Engineer: The target is an ArnR1-like winged helix-turn-helix domain-containing protein from a Chlamydiota bacterium.

Target sequence: MSQRKKSKEELYLLKLFKLSKSSAMDRYKLGNALGYHTKSVDTIVQTLTKNNFLKKDGDEVYLTELGLSLARSLLHD

Starting nanobody, numbered sequentially along the chain: QVQLVESGGGLVQAGGSLRLSCAASRRTGSIYFMAWFRQAPGKEREFVAKIDWNDGTTTYGDSVKGRFTISRDKGKNTVYLQMDSLKPEDTAVYYCAAVVLRTSSGTYYWSAYWGQGTQVTVSS

Predicted complex (target, then binder):
Amino acid sequence: MSQRKKSKEELYLLKLFKLSKSSAMDRYKLGNALGYHTKSVDTIVQTLTKNNFLKKDGDEVYLTELGLSLARSLLHD
Amino acid sequence: QVQLVESGGGLVQAGGSLRLSCAASRRTGSIYFMAWFRQAPGKEREFVAKIDWNDGTTTYGDSVKGRFTISRDKGKNTVYLQMDSLKPEDTAVYYCAAVVLRTSSGTYYWSAYWGQGTQVTVSS
């Protein structure tokens, strides 16, 4: 995989992985760490949830096993 | 549109073996990795095995390590799960998943696709 600009979704997923691995984290606190507005976080979370890379628990999110697999593969590249 | 078709499920006695296959459609594009998950009645979907598509690196869930082997045939866009030393607790619907690199308007992103599942039943 060549070096390329990562999407907001990829950066969000990787930040969650780096900060908490498989543990839950507040979705908006994570978004704030990346400089993302609430509406952007909602869209990102919806997209990642739809693809089963993360799950919601109230205002918190955590990586699924598929999401962890993707994060590890992205870091390996 | 990516389509994943699992096959090879069935009924087998404890201690037996089965081999599952999952073929991805020819229009799949750039597969990043393929994986197997399983779901027993009343339980959440559980990770079984993953294979990275280019270099073949494998990862296994703890409950299947040493008994199951994931492999791939890149030419057929197919992933396999060899299941040996089967136990009644391996009874589940087994799902194939593929994570594919996609592009839209010059932006790269990852999409996950799931098969419909194949039943594996291990009798005691």

Analyst: Every structure and outcome here is computed, and none has been confirmed by experiment.

Engineer: Does F33->L + V99->R + L101->V loosen the binder's hold on the target?

Analyst: Yes, the predicted hold is far weaker, with no reliable pose. In the starting binder, F33 in CDR1 rests on target L66, S69 and L70, and V99 in CDR3 on F53 and L66, while L101 only grazes target R4. A charged arginine probably suits that hydrophobic patch poorly, though three changes share the blame.

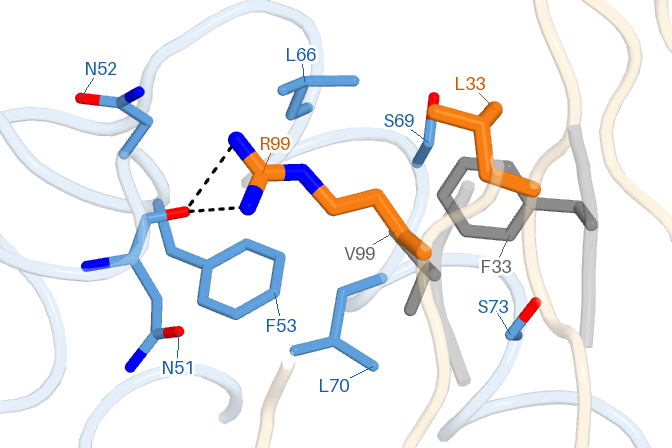
F33->L and V99->R near target F53, L66 and L70, with old side chains gray, new ones orange and target residues blue. Dashes in these pictures mark polar contacts in a single prediction; only those that persist from model to model count as bonds in the text.

Engineer: Does it bind better with W110->Y + A112->G, both in CDR3?

Analyst: Yes, far better in the prediction, and this mutant becomes the reference. Y110 keeps the tryptophan's packing on target E10, F53, L70 and L74, trades a hydrogen bond to E10 for one to R4, and bonds to N51 through its backbone. G112 pairs backbone to backbone with target N51 and also bonds to N52, while binder S111 gains a bond to N51. Losing the alanine methyl may let the loop settle closer, but neither change is tested alone.

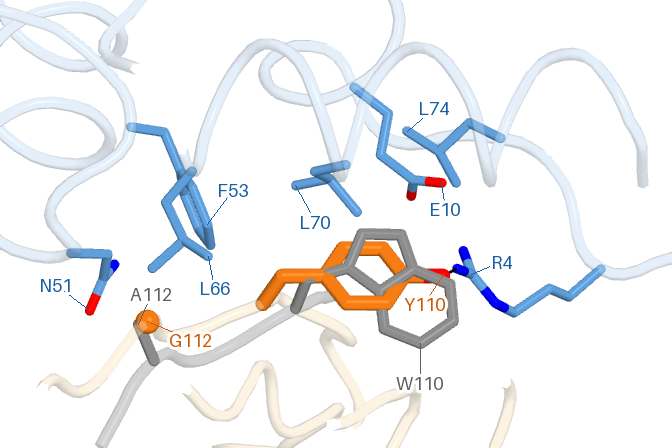
W110->Y and A112->G near target R4, E10, N51 and F53.

Engineer: Is the effect of Y110->L + S111->G on affinity positive, negative or null?

Analyst: Strongly negative, as modelled. L110 still touches target E10 and L70 but loses F53, L74 and the bonds to R4 and N51. G111 gives up the serine's bond to target N51. Leucine seems too small to cover the surface that the ring spans.

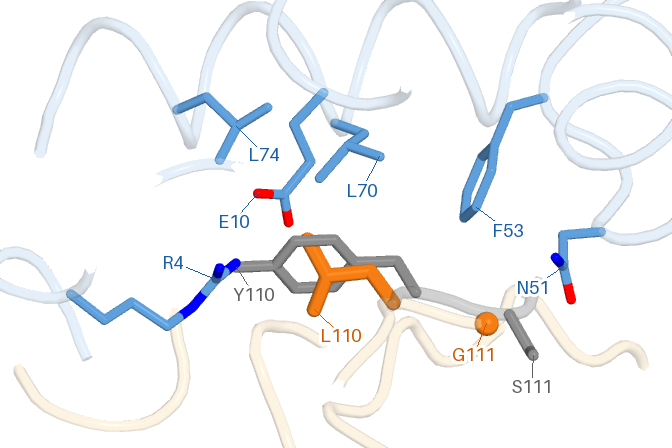
Y110->L and S111->G near target N51, F53, L70 and L74.

Engineer: What would you anticipate from F33->S + A98->L + Y108->W?

Analyst: A steep predicted decline, with no dependable pose. Serine removes the ring lying on target L66, S69, L70 and S73. Leucine adds bulk at CDR3 position 98, which only brushes target L66, and tryptophan enlarges the ring against target R4. The lost F33 packing is a plausible cause.

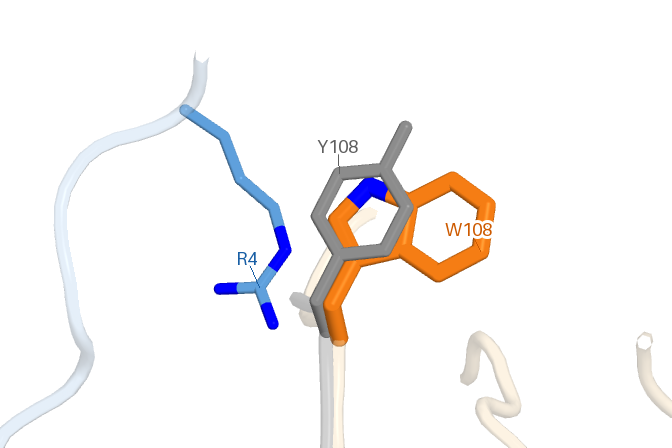
Y108->W beside target R4.

Engineer: Does Y108->W + S111->T bind less or more avidly than the reference?

Analyst: About equally, by prediction, so the reference stays. W108 lies against target R4 as the tyrosine does, and T111 touches target N51 without the serine's hydrogen bond. Tryptophan is tolerated here, which points to position 33 or 98 for the previous decline.

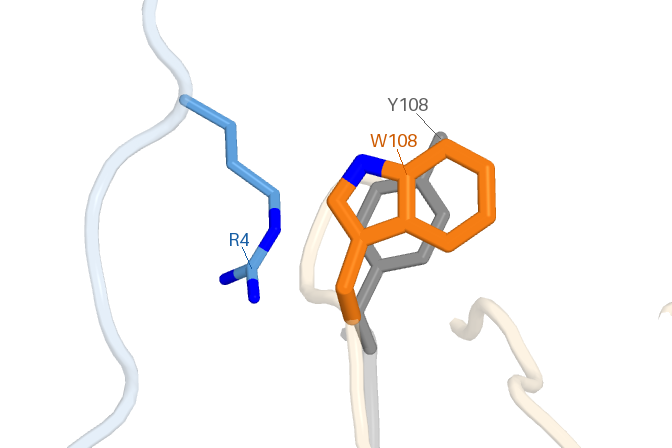
Y108->W next to target R4.

Engineer: Categorise F33->Y + V99->W + Y110->V: affinity-enhancing, reducing or neutral?

Analyst: Strongly reducing in the model, which finds no trustworthy pose. All three positions face the target's hydrophobic patch of F53, L66, L70 and L74. Tryptophan may crowd the valine's spot on F53 and L66, while valine at 110 can supply neither the tyrosine's broad face nor its hydroxyl.

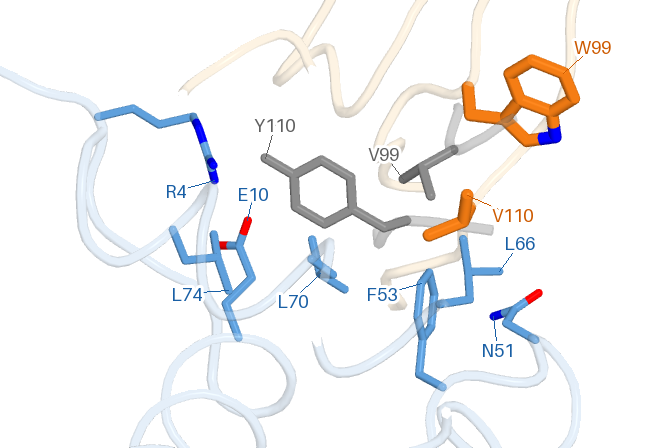
Y110->V and V99->W near target F53, L66, L70 and L74.

Engineer: Does F33->M + Y109->P + Y113->F weaken the hold?

Analyst: Yes, the computed hold drops sharply. M33 keeps only target S69, losing L66, L70 and S73. In CDR3, position 109 has no stable contact either way and 113 stays marginal, but Y108 shifts from target R4 to E9, E10 and T47. Proline may reshape the loop, compounding the loss of the ring at 33.

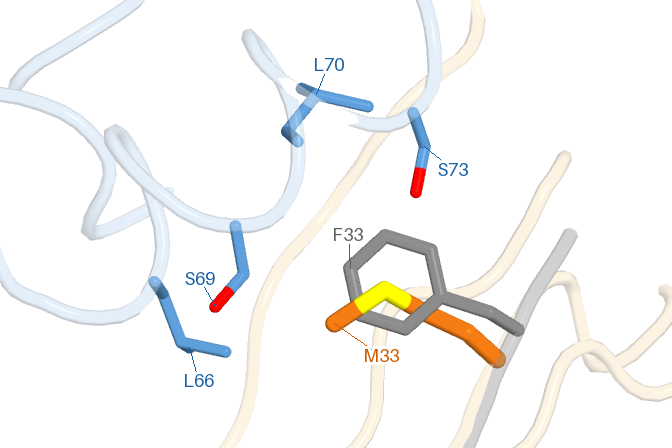
F33->M near target L66, S69, L70 and S73.

Engineer: Is binding better with Y108->Q + Y110->R + G112->D?

Analyst: No, it is predicted to be far worse, and no convincing pose emerges. The mutant removes the ring on target R4 and puts a charge where Y110 covers target F53, L70 and L74. It puts another where G112 meets target N51 and N52. Burying either charge would probably be costly.

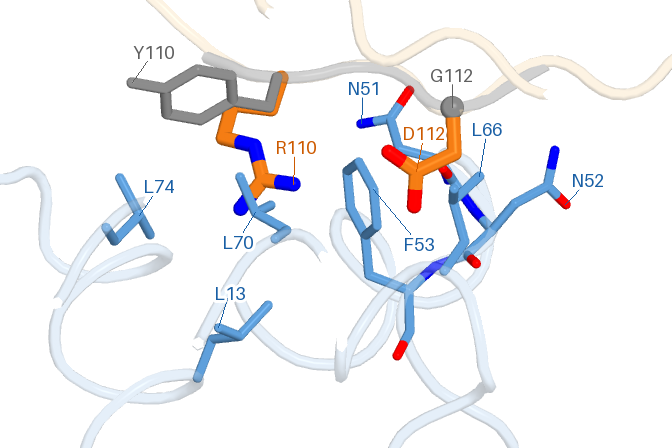
Y110->R and G112->D laid onto the reference pose, near target N51, N52, F53 and L70.

Engineer: Is Y32->A + Y108->F + G112->L positive, negative or null for affinity?

Analyst: Heavily negative by prediction, leaving the pose unresolved. Binder Y32 in CDR1 lies on target L70, S73, L74 and D77 and hydrogen-bonds to D77, which alanine cannot reproduce. Leucine at 112 may obstruct the backbone's approach to target N51. Phenylalanine, keeping a ring at 108, looks the mildest change.

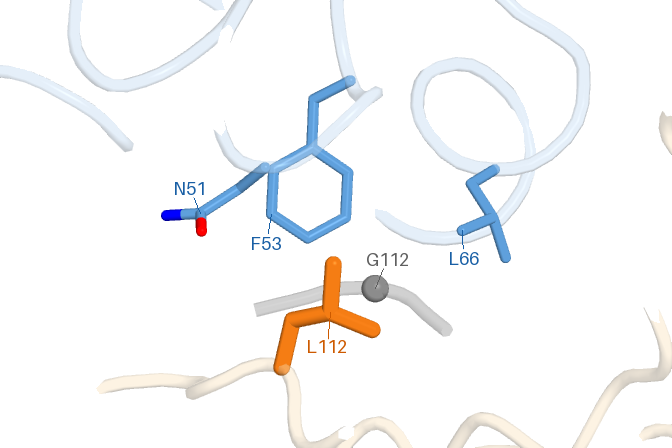
G112->L near target N51, F53 and L66.

Engineer: What do you expect from S111->Y + Y113->L?

Analyst: A predicted improvement, making this the new reference. Y111 packs against target N51 instead of hydrogen-bonding to it, and L113 barely reaches target N52 and L66, like the tyrosine before it. The gains lie earlier in CDR3: T107 now meets target K5 and S7, and Y108 forms a backbone bond with K5. The pair may reposition the loop along the target's N-terminal stretch.

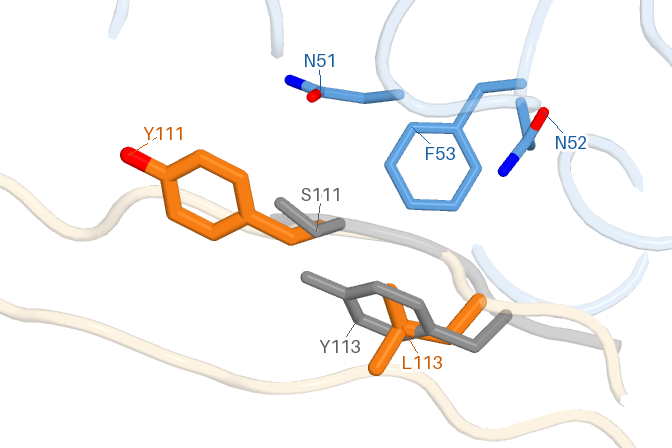
S111->Y and Y113->L near target N51, N52 and F53.

Engineer: Does F33->Y + Y111->F bind less or more avidly than that reference?

Analyst: Less avidly, the model says. Y33 gains hydrogen bonds to target S69 and the backbone of L70 but loses its packing on L66. F111 still rests on target N51. Binder E44 also comes near target E65, a like charge. The new bonds apparently fail to repay the lost packing and possible repulsion.

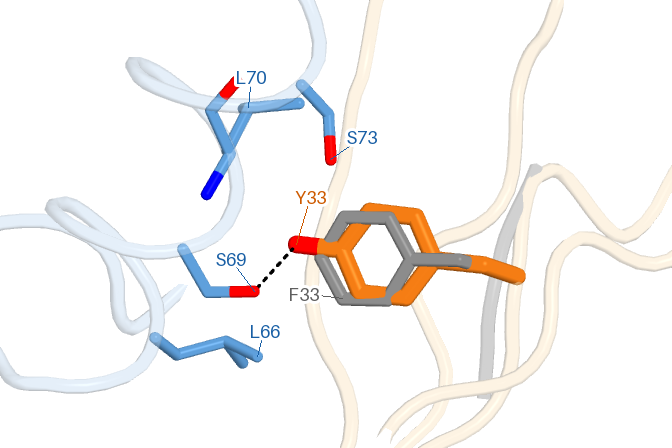
F33->Y near target L66, S69, L70 and S73.

Engineer: How would you classify Y110->W + Y111->H?

Analyst: As strongly affinity-reducing in the prediction. W110 retains target F53, L70 and L74 and adds bonds to E10 and N51, and H111 also bonds to N51. Yet binder V99 loses target L66, and binder T107 loses K5 and S7. The larger ring may displace the loop, so local gains cost contacts elsewhere.

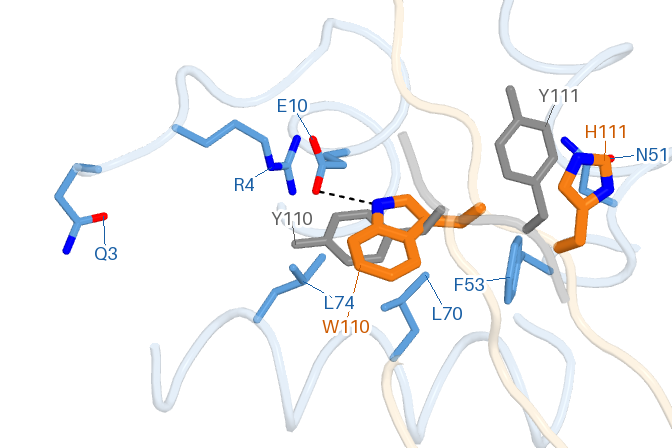
Y110->W and Y111->H near target E10, N51, F53 and L70.

Engineer: Does T107->D + Y108->R reduce the hold?

Analyst: Yes, the modelled hold is reduced. D107 loses the threonine's packing on target K5 and S7, and binder Y109 also leaves S7. R108 forms a salt bridge with target D77, but sits against the like-charged R4 and lacks the backbone bond to K5. Binder Y110 gains bonds to target E10 and N51, seemingly too little to offset the loop's lost grip.

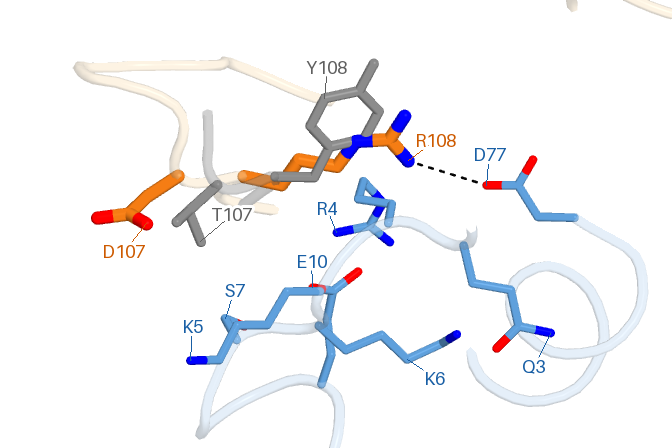
T107->D and Y108->R near target R4, K5, S7 and D77.

Engineer: Does G106->S + Y108->G + G112->R give better binding?

Analyst: No, far worse as computed, with no settled pose. Binder G106 only skims target R4 and K5. Glycine at 108 may loosen the stretch bonded to target K5, and arginine at 112 brings bulk and charge where the backbone meets target N51 and N52.

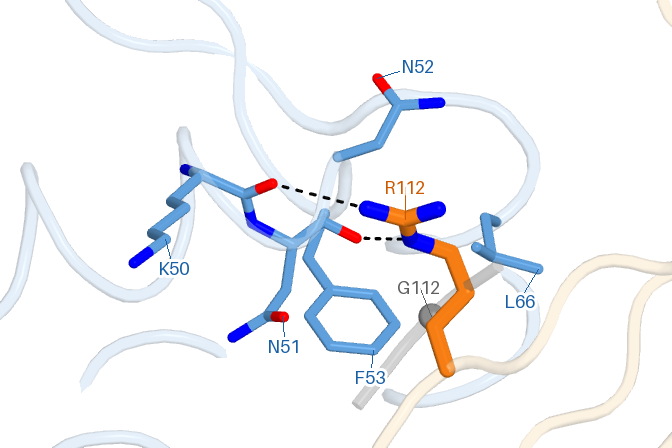
G112->R near target K50, N51, N52 and F53.

Engineer: Which way does F33->Y + A98->L + Y108->S move affinity?

Analyst: The predicted effect is strongly negative, without a credible pose. Tyrosine at 33 still allowed a pose when paired with F111, so the other changes probably contribute. Leucine may not fit at 98 near target L66, and serine strips the ring from the position bonded to target K5.

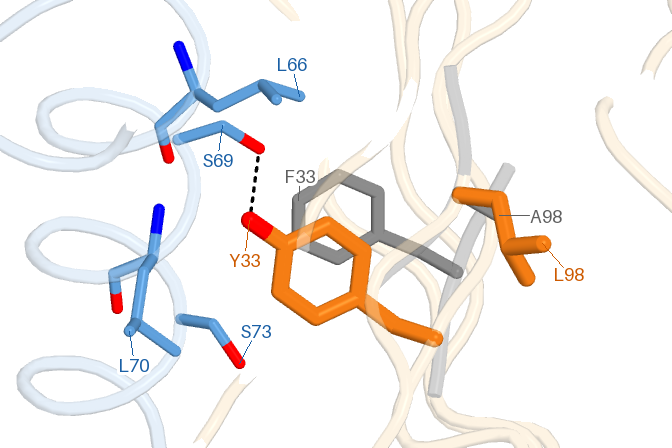
F33->Y and A98->L near target L66, S69, L70 and S73.

Engineer: What outcome would you anticipate for V100->T + T107->I + Y108->R?

Analyst: An improvement in predicted binding, and this becomes the reference. Position 100 makes no lasting target contact before or after. I107 keeps the packing on target K5 and S7 with a larger, nonpolar side chain. R108 packs on target R4 despite their like charges, without the backbone bond to K5. Since R108 also appears in the weaker D107 mutant, packing at 107 may make the difference, though T100 could contribute.

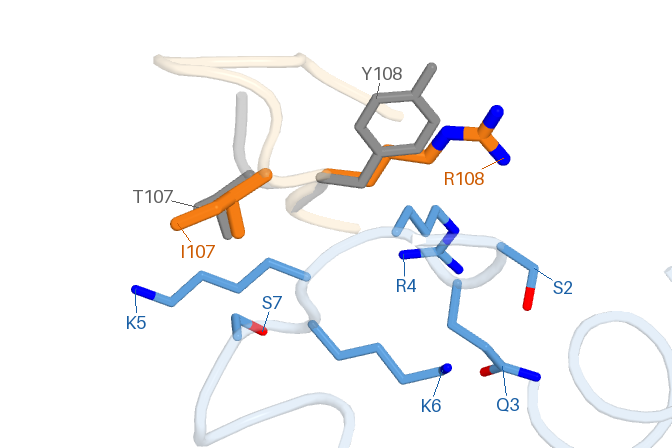
T107->I and Y108->R near target R4, K5 and S7.

Engineer: Is I107->T + R108->G a less or more avid binder than the reference?

Analyst: Far less avid, by prediction. T107 loses target K5 and hardly reaches S7, while G108 only grazes target R4, S7 and E10. Threonine packs well when 108 is tyrosine, so the glycine probably matters, by removing a side chain and freeing the backbone.

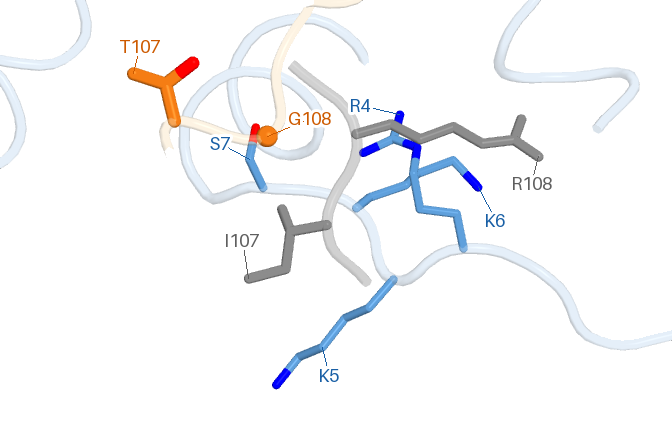
I107->T and R108->G near target R4, K5 and S7.

Engineer: Which category fits Y32->I + Y111->R + G112->S?

Analyst: Strongly affinity-reducing, as predicted. I32 only brushes target S73, losing L70, L74 and the bond to D77. Position 111 stays marginal near target N51 and F53, and S112 bonds to N51 but not N52. Binder F33 and K50 also lose target S73. The missing Y32 ring is a likely cause, though not isolated.

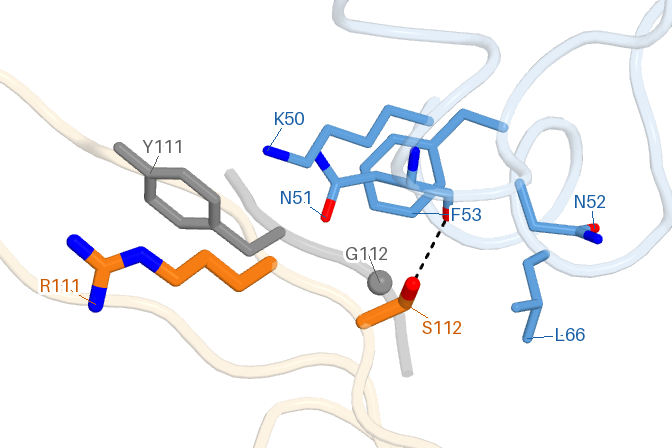
Y111->R and G112->S near target N51, N52 and F53.

Engineer: Which design comes out best overall?

Analyst: The one carrying V100->T + T107->I + Y108->R + W110->Y + S111->Y + A112->G + Y113->L. It has a confidently modelled interface and is predicted to bind far better than the start.

Final sequence: QVQLVESGGGLVQAGGSLRLSCAASRRTGSIYFMAWFRQAPGKEREFVAKIDWNDGTTTYGDSVKGRFTISRDKGKNTVYLQMDSLKPEDTAVYYCAAVTLRTSSGIRYYYGLWGQGTQVTVSS

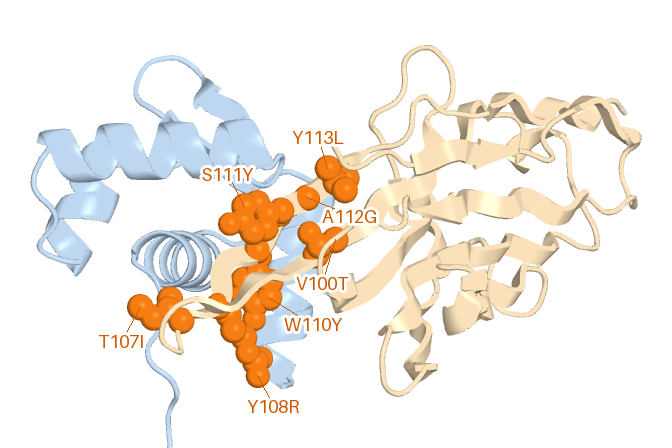
The whole final complex, with the target pale blue, the binder pale orange and side chains that differ from the start as orange spheres.

Engineer: What does this target want from a binder?

Analyst: The predictions favor aromatic cover over the target's F53, L66, L70 and L74. Binder Y32, F33 and Y110 provide it, supported by a compact V99 and framework F37 and W114. Around that patch they favor hydrogen bonds from binder Y32 to target D77, binder K50 to target S73 and binder Y110 to target R4. Glycine at 112 appears to let the backbone meet target N51 and N52.

Along the target's N-terminal stretch, they favor an uncharged side chain at 107 that packs on K5 and S7, best of all isoleucine, and a large one at 108, such as arginine, tyrosine or tryptophan. Position 111 accepts several side chains, with tyrosine in the best design.

They disfavor losing the rings at 32, 33 or 110, adding bulk or charge at 98, 99 or 112, and glycine at 108. Extra hydrogen bonds do not appear to make up for lost packing. Every mutant combines changes, so these preferences for single positions remain inferences.